# Side-chain edits in a minibinder against a minor capsid protein

A tyrosine sits at the end of a β-strand in the target, a minor capsid protein from Enterobacteriaceae. The starting design, a 92-residue minibinder, paired its first strand with this strand and laid its first helix across the tyrosine and the target's N-terminus. All structures and binding effects described here were computed, and none was measured.

Target sequence: MALLSDVQKTIRTSLNNIMPIRKAMNIQAGKDLFILVSVNQTYSPTNFGTQRQTGTFDFQFLLVPEPSVQLPADTFGTIFEYFRTNTIKEFKDNNVTLLSYEFQDSEQVTDPTTGYQSLSFAINIVATQKP

Starting binder: SNPDYIKIQNEFPDDGGPLILNITLPPKVDPEELLGQIRENLRLLLPDYTEREIEEIARRILRFIVENPGLKRVTATFPRGKGPDDVEISEN

Predicted structure:
Amino acid sequence: MALLSDVQKTIRTSLNNIMPIRKAMNIQAGKDLFILVSVNQTYSPTNFGTQRQTGTFDFQFLLVPEPSVQLPADTFGTIFEYFRTNTIKEFKDNNVTLLSYEFQDSEQVTDPTTGYQSLSFAINIVATQKP
Amino acid sequence: SNPDYIKIQNEFPDDGGPLILNITLPPKVDPEELLGQIRENLRLLLPDYTEREIEEIARRILRFIVENPGLKRVTATFPRGKGPDDVEISEN
Repeated sequence: MALLSDVQKTIRTSLNNIMPIRKAMNIQAGKDLFILVSVNQTYSPTNFGTQRQTGTFDFQFLLVPEPSVQLPADTFGTIFEYFRTNTIKEFKDNNVTLLSYEFQDSEQVTDPTTGYQSLSFAINIVATQKP
Repeated sequence: SNPDYIKIQNEFPDDGGPLILNITLPPKVDPEELLGQIRENLRLLLPDYTEREIEEIARRILRFIVENPGLKRVTATFPRGKGPDDVEISEN
């Protein structure tokens, strides 16, 4: 049973390599670029011992730059394009058949009290895995 | 949106609040499938825990579910910076 692990690893490892964003945020080498805030999961009836796992996953991510750093306005677009052109290809390498994906709920805000920025977004994934 | 499916929600509050695992149970579930999904989710929530600690907590959650027939939702709460003995398991 590894579908959650393989899906989340594929996404987080791939998106962690978006070098223009890492450079813009001055992120320390080895440190994760994105904070995972929540994961909502629904598994199709593989109950009763079937071997194929199919799941629907909603990953909520948060990107928080250092206080002195301003996120470029196209930051979400950069993340989306990187996923579409690079991350999609990596699911197969991690034993995941990607059935569908959708990015949702992107929001870039500046806290009016502190001036700190954040970008939040969700990725909805439908995926399956052979045993 | 009903109930043949196992539903699992993981929460990682960015304010230092406790980590949360919520499980919504179908009327019948294969205990080995459920245990496997609990293990996978605990590894995501608790990356610093050993496999022994993960297994201990996973089996405690499963035992709670088995000992409370008819339970539809289970919440496990993990205070940050604590060990397995501080896990709180309850119905929701």

Each design was made from, and compared with, the best so far, called the incumbent. Edited residues always belong to the binder, and the residues they contact belong to the target.

## Q37→L + E40→D

In the binder's helix, Q37 rested on target M1 and Y43, while E40 touched M1, A2 and L4 and hydrogen-bonded to the S5 backbone. Under these edits, the predicted interface became far stronger, and the design became the incumbent. L37 lay against Y43, and D40 bonded to the L4 and S5 backbones and the S5 side chain. The shorter carboxylate probably suited the exposed amides at the start of the target helix, although neither edit was tested alone.

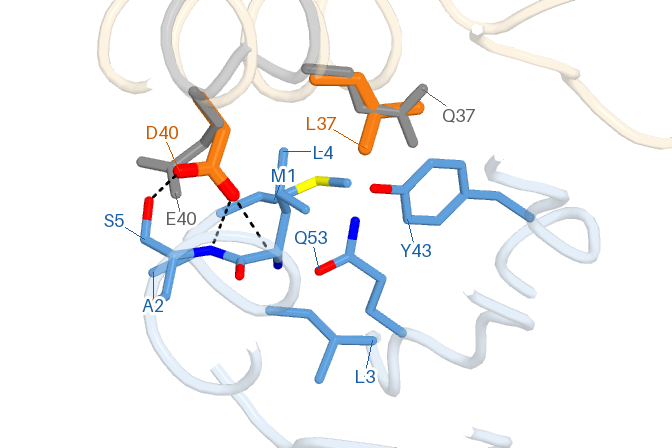
Q37→L + E40→D near target L4, S5 and Y43, with old side chains gray, new ones orange and target residues blue. Throughout, dashed lines are the polar contacts of just the one model drawn; some don't hold up in repeat predictions, and the text doesn't count them.

## I6→Y + F12→S

Strand residues I6 and F12 made backbone bonds to target Y43 and V37, respectively, and F12 also covered L36 to S38. For this variant, predicted affinity held steady, and the incumbent stayed. Both backbone bonds survived and binder D14 reached L62, so the phenyl ring appeared dispensable.

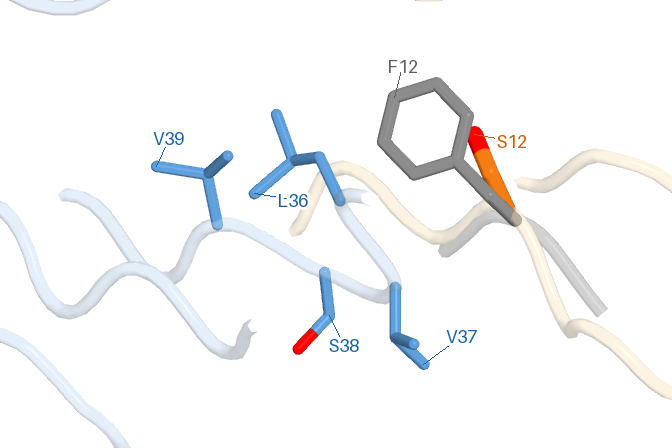
F12→S beside target L36 to V39.

## E11→H + D40→K

Strand residue E11 only grazed target V37, whereas D40 bonded to L4 and S5. The model expected binding to fall steeply. H11 remained peripheral, and K40 kept only a contact with A2. Lysine cannot accept hydrogen bonds from amides, and its charge probably opposed the positive end of the helix dipole.

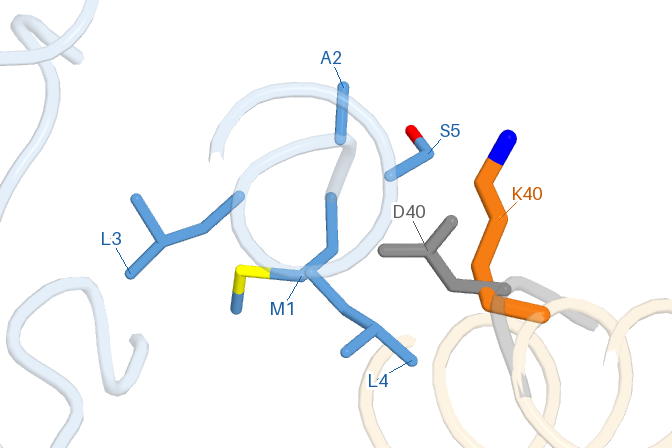
D40→K beside target M1 to S5.

## F12→M + D40→N + N41→E

F12 covered target L36 to S38, D40 capped the target helix, and neighbouring N41 touched L4 and bonded to Q41. With these edits, the modelled complex seemed far more loosely bound. No reliable pose emerged, so moving the charge off position 40 was only one possible cause.

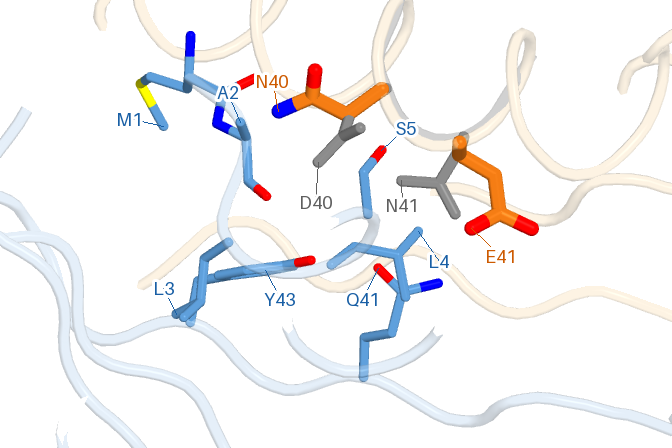
D40→N + N41→E laid onto the earlier pose, near target L4, S5 and Q41.

## L37→K + D40→S

L37 lay on target Y43, and D40 bonded to L4 and S5. Incorporating these edits was predicted to reduce affinity. K37 retained Y43 and bonded to Q53, but S40 scarcely reached the target helix. The new bond apparently did not repay the lost cap.

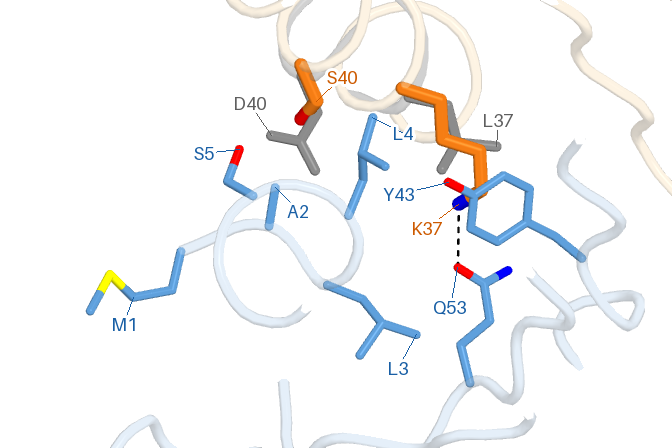
L37→K + D40→S near target L4, S5, Y43 and Q53.

## F12→N + E33→R

F12 covered target L36 to S38, and helix residue E33 bonded to T46. Under these edits, the computed interface became stronger, and both were carried forward. N12 kept the V37 backbone pairing, R33 bonded to the S44 backbone, and binder D14 reached L62. Binder D40 lost its hydrogen bonds in this model, however, so the contacts did not readily explain the gain.

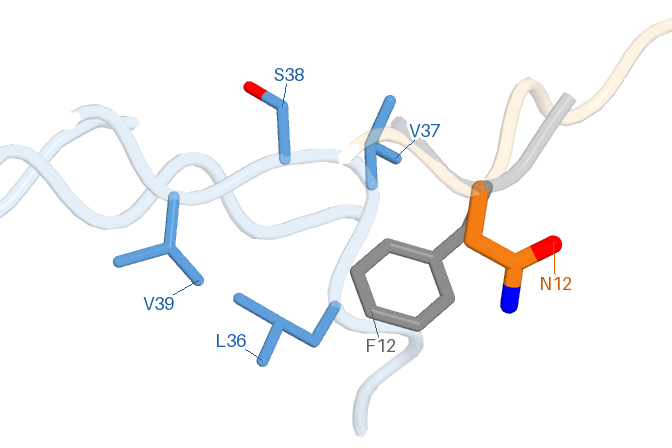
F12→N beside target L36 to V39.

## I6→Y + I8→S

I6 paired with target Y43, while I8 paired with Q41 and nestled against both Q41 and Y43. Predicted affinity declined sharply for this variant, which could not be placed with confidence. Since tyrosine at position 6 had been tolerated earlier, losing the hydrophobic bulk of I8 was the likelier cause.

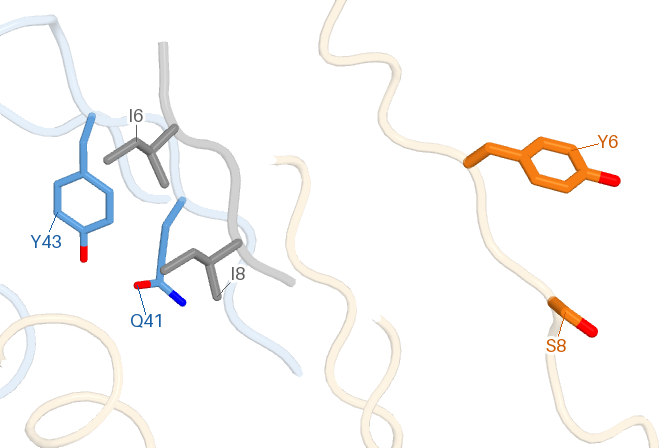
I6→Y + I8→S laid onto the earlier pose, beside target Q41 and Y43.

## I6→A + L44→F

I6 paired with target Y43, and helix residue L44 sat among L4, Q8 and L36. The model expected binding to fall greatly and gave no dependable pose. Phenylalanine may have crowded that site, or alanine may have destabilised the binder's strand.

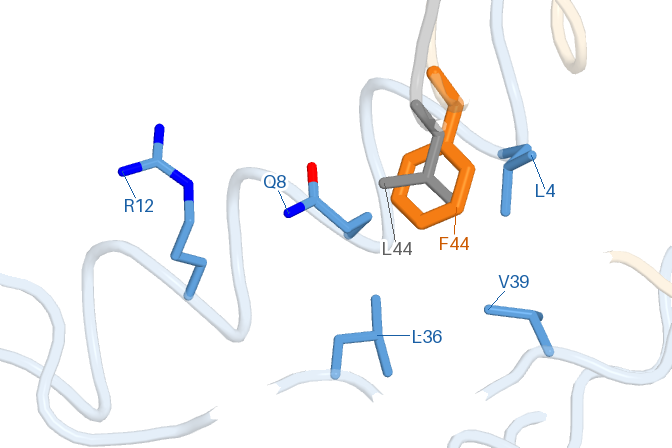
L44→F near target L4, Q8 and L36.

## Y5→K + R33→E

Loop residue Y5 spanned target T42 to P45, and R33 bonded to the S44 backbone. With these edits, the modelled complex seemed more loosely bound. K5 lost P45, and E33 returned to T46. Either edit could have been responsible.

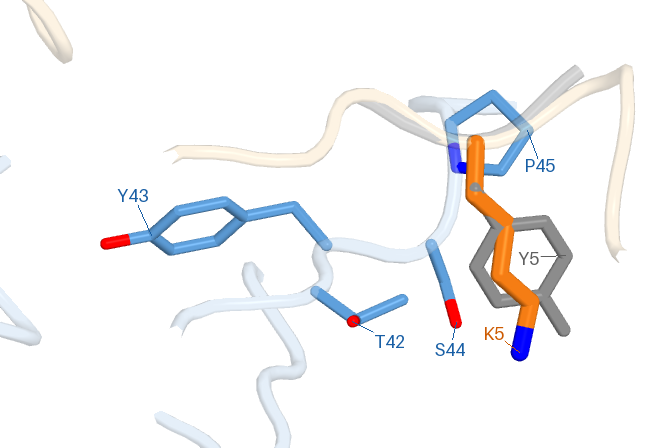
Y5→K beside target T42 to P45.

## Y5→D + N10→L + D14→L

Y5 spanned target T42 to P45, strand residue N10 paired with V39, and loop residue D14 touched L62. Incorporating these edits was predicted to boost affinity, and the design became the incumbent. D5 kept only T42 and Y43, L10 added side-chain contact with V39, and L14 rested on L62. Binder Q9 and N12 gained bonds to N40 and the L36 backbone, respectively. Matching leucines to nonpolar partners plausibly helped, though no edit was isolated.

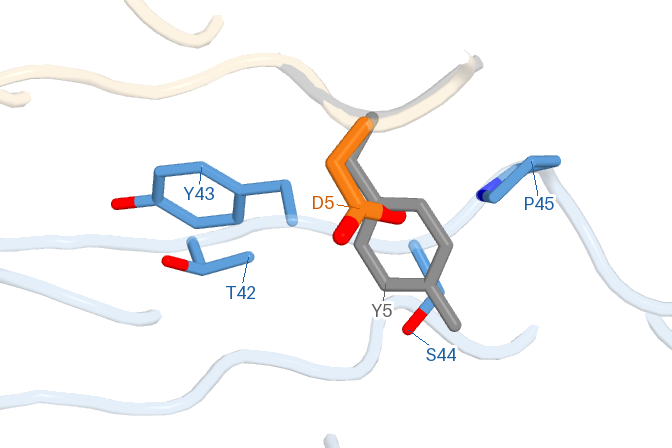
Y5→D beside target T42 to P45.

## Q9→N + N12→V

On the strand, Q9 bonded to target N40, and N12 to the L36 and V37 backbones. Under these edits, the predicted interface became weaker. Neither new residue held a steady contact, and the pose shifted: binder I6 and I8 lost their pairing, while binder I20 paired with V37 and V39. The original polar side chains may have helped to hold the strand in place.

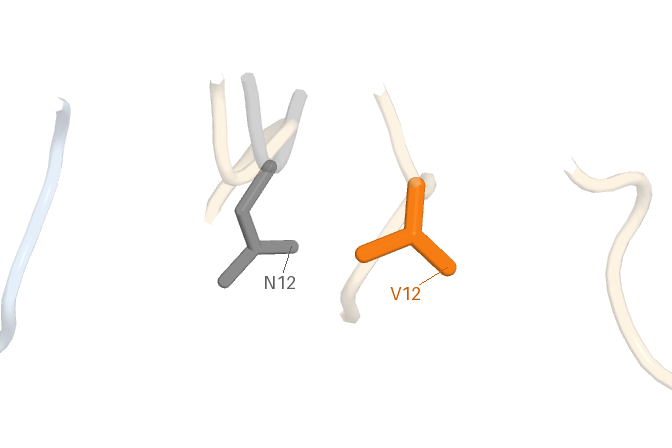
N12→V, with the old binder laid onto the new pose and no target residue close enough to draw.

## I8→Y + E11→Y

I8 fitted against target Q41 and Y43, while E11 merely brushed V37 and S38. For this variant, predicted affinity declined steeply, and the pose was uncertain. Taken with the serine variant, this suggested that position 8 needed a medium-sized aliphatic residue, although a cost from Y11 was not excluded.

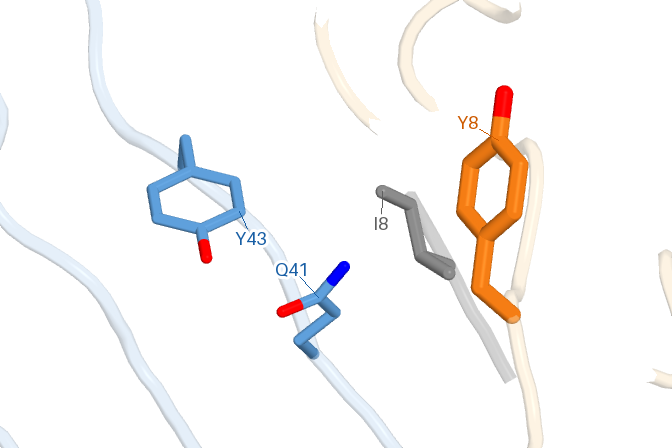
I8→Y beside target Q41 and Y43.

## L10→Q + D40→F

L10 lay on target V39, and in this incumbent D40 bonded to the backbone from L3 to S5. The model expected binding to fall sharply. Q10 kept only its backbone pairing, and F40 leaned on M1 and A2 without hydrogen bonds. Loss of the helix cap again seemed the likely reason.

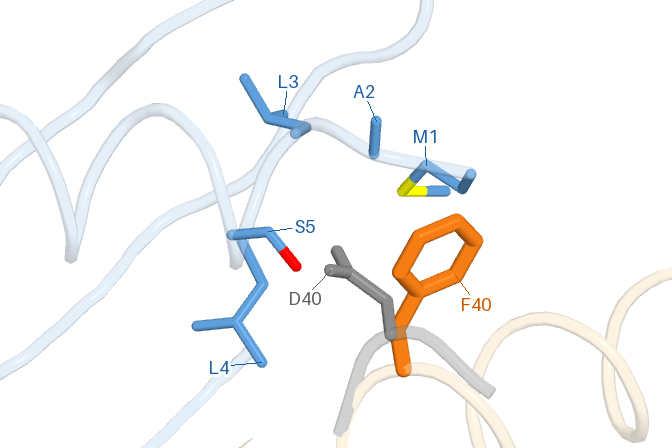
D40→F beside target M1 to S5.

## N12→F + N41→S

N12 bonded to target L36 and V37, while N41 touched L4 and bonded to Q41. With these edits, the modelled complex seemed about as tightly bound, and the incumbent stayed. F12 covered L36 and V37, perhaps offsetting its lost bond to L36, and the small, polar S41 still bonded to Q41.

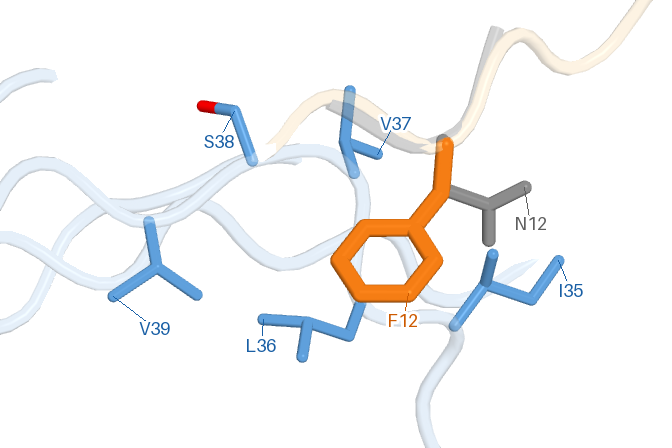
N12→F beside target I35 to V39.

## L10→Q + N12→F + R33→Y

L10 touched target V39, N12 bonded to L36 and V37, and R33 bonded to S44 and Q53. Incorporating these edits was not predicted to alter affinity appreciably, and they were not kept. Q10 lost its side-chain contact, F12 covered L36 and V37, and Y33 reached N47 and F48 while bonding to Q53. Tolerance of Q10 here pointed to F40 as the main liability in L10→Q + D40→F.

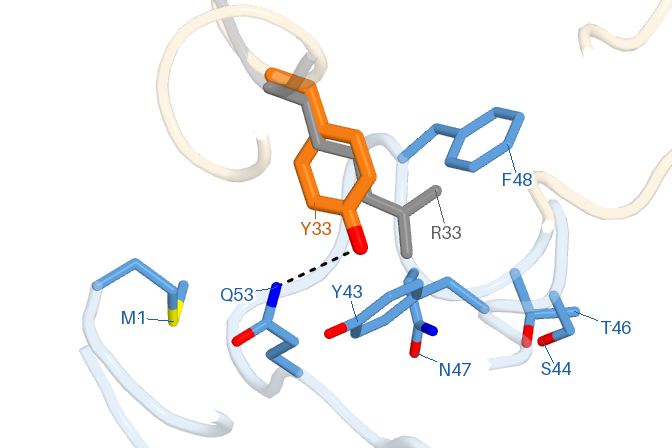
R33→Y near target S44, N47, F48 and Q53.

## D4→R + I6→K + R33→W

Loop residue D4 skimmed target P45, I6 paired with Y43, and R33 bonded to S44 and Q53. Under these edits, the computed interface became weaker. R4 and K6 kept the old contacts, whereas W33 exchanged both bonds for packing against M1, Y43 and Q53. Those bonds may have mattered, as may the added positive charge at positions 4 and 6.

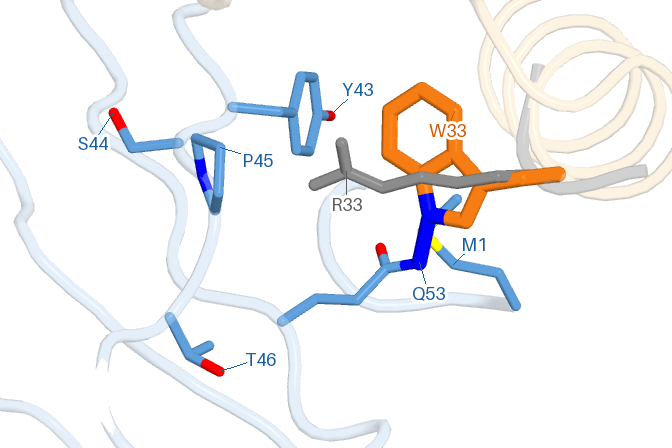
R33→W near target M1, Y43, S44 and Q53.

## D5→L + N12→Y

D5 touched target T42 and Y43, and N12 bonded to L36 and V37. Predicted affinity held steady for this variant, leaving the incumbent in place. L5 made the same contacts, and Y12 behaved much like phenylalanine, suggesting that neither position required a small polar residue.

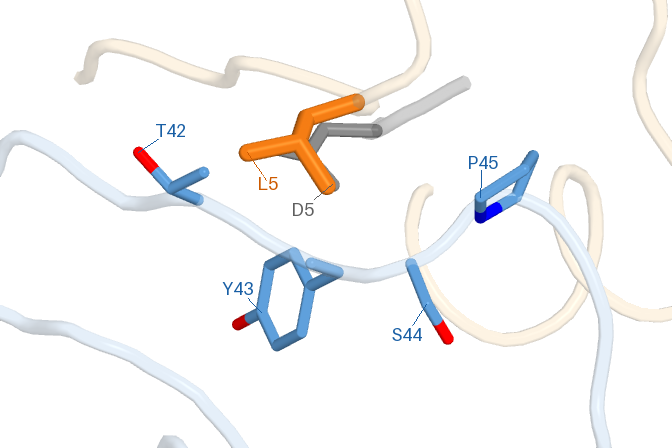
D5→L beside target T42 to P45.

## D5→Y + K7→F + L37→Q

D5 touched target T42 and Y43, strand residue K7 touched T42, and L37 lay on M1 and Y43. The model expected binding to fall greatly and found no trustworthy pose. Earlier incumbents had carried Y5, so suspicion fell on the bulky F7 or the polar Q37.

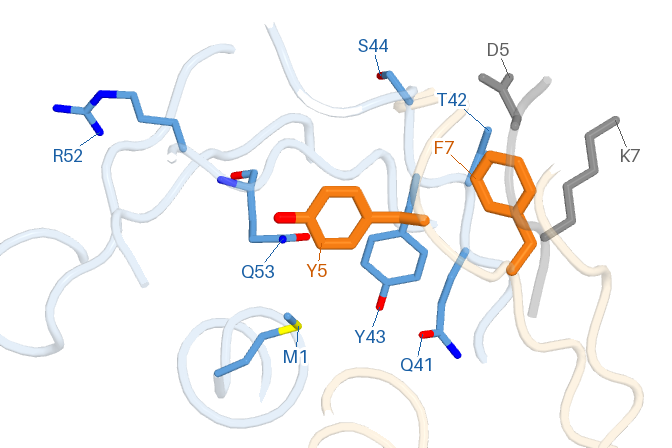
D5→Y + K7→F laid onto the earlier pose, near target Q41 to S44.

## D5→K + I6→F

D5 rested on target T42 and Y43, and I6 paired with Y43. With these edits, the modelled complex seemed far more loosely bound. K5 hardly reached Y43, F6 added contact with it, and binder D40 lost two of its bonds. Both designs with K5 had fared poorly, hinting at an unfavourable charge, but the contacts did not clearly explain so large a loss.

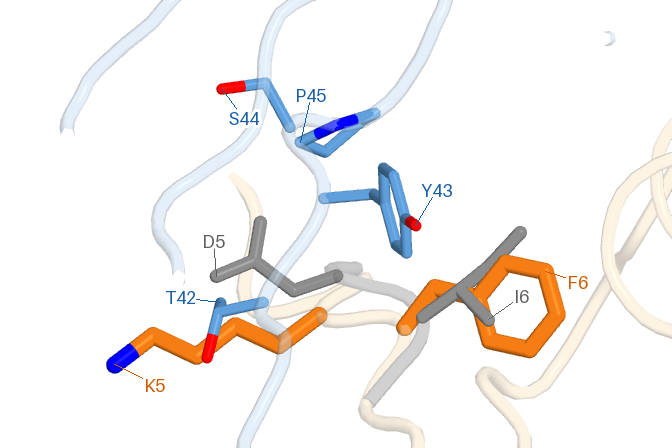
D5→K + I6→F beside target T42 to P45.

## The resulting binder

The best design overall came from Y5→D + N10→L + D14→L, added to Q37→L + E40→D and F12→N + E33→R. It was predicted to bind far more strongly than the start, through a confidently modelled interface.

Final binder: SNPDDIKIQLENPLDGGPLILNITLPPKVDPERLLGLIRDNLRLLLPDYTEREIEEIARRILRFIVENPGLKRVTATFPRGKGPDDVEISEN

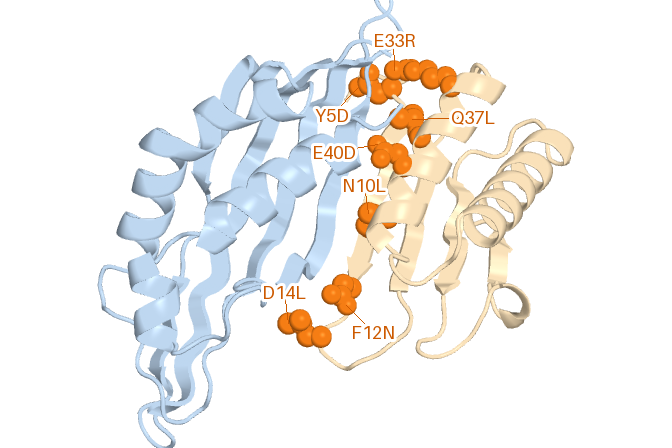
The final complex, with the target pale blue, the binder pale orange and side chains that differ from the start as orange spheres.

## What the target asked of a binder

The predictions favoured a binder strand whose positions 6, 8, 10 and 12 paired with the backbones of target Y43, Q41, V39 and V37. Isoleucine suited positions 6 and 8, and the best design set glutamine at 9 against target N40 and leucines at 10 and 14 against V39 and L62. Position 12 accepted small polar or aromatic residues.

On the binder's helix, they favoured aspartate at 40 to cap target L3 to S5, since every design replacing it lost predicted affinity. They also favoured leucines at 37 and 44 against target Y43 and L4, and side chains at 33 and 41 able to hydrogen-bond to Q53 and Q41.

The predictions argued against serine or tyrosine at 8, lysine at 5, phenylalanine at 7 or 44, and asparagine at 9 together with valine at 12. Because the edits always came in groups, each of these preferences remained an inference.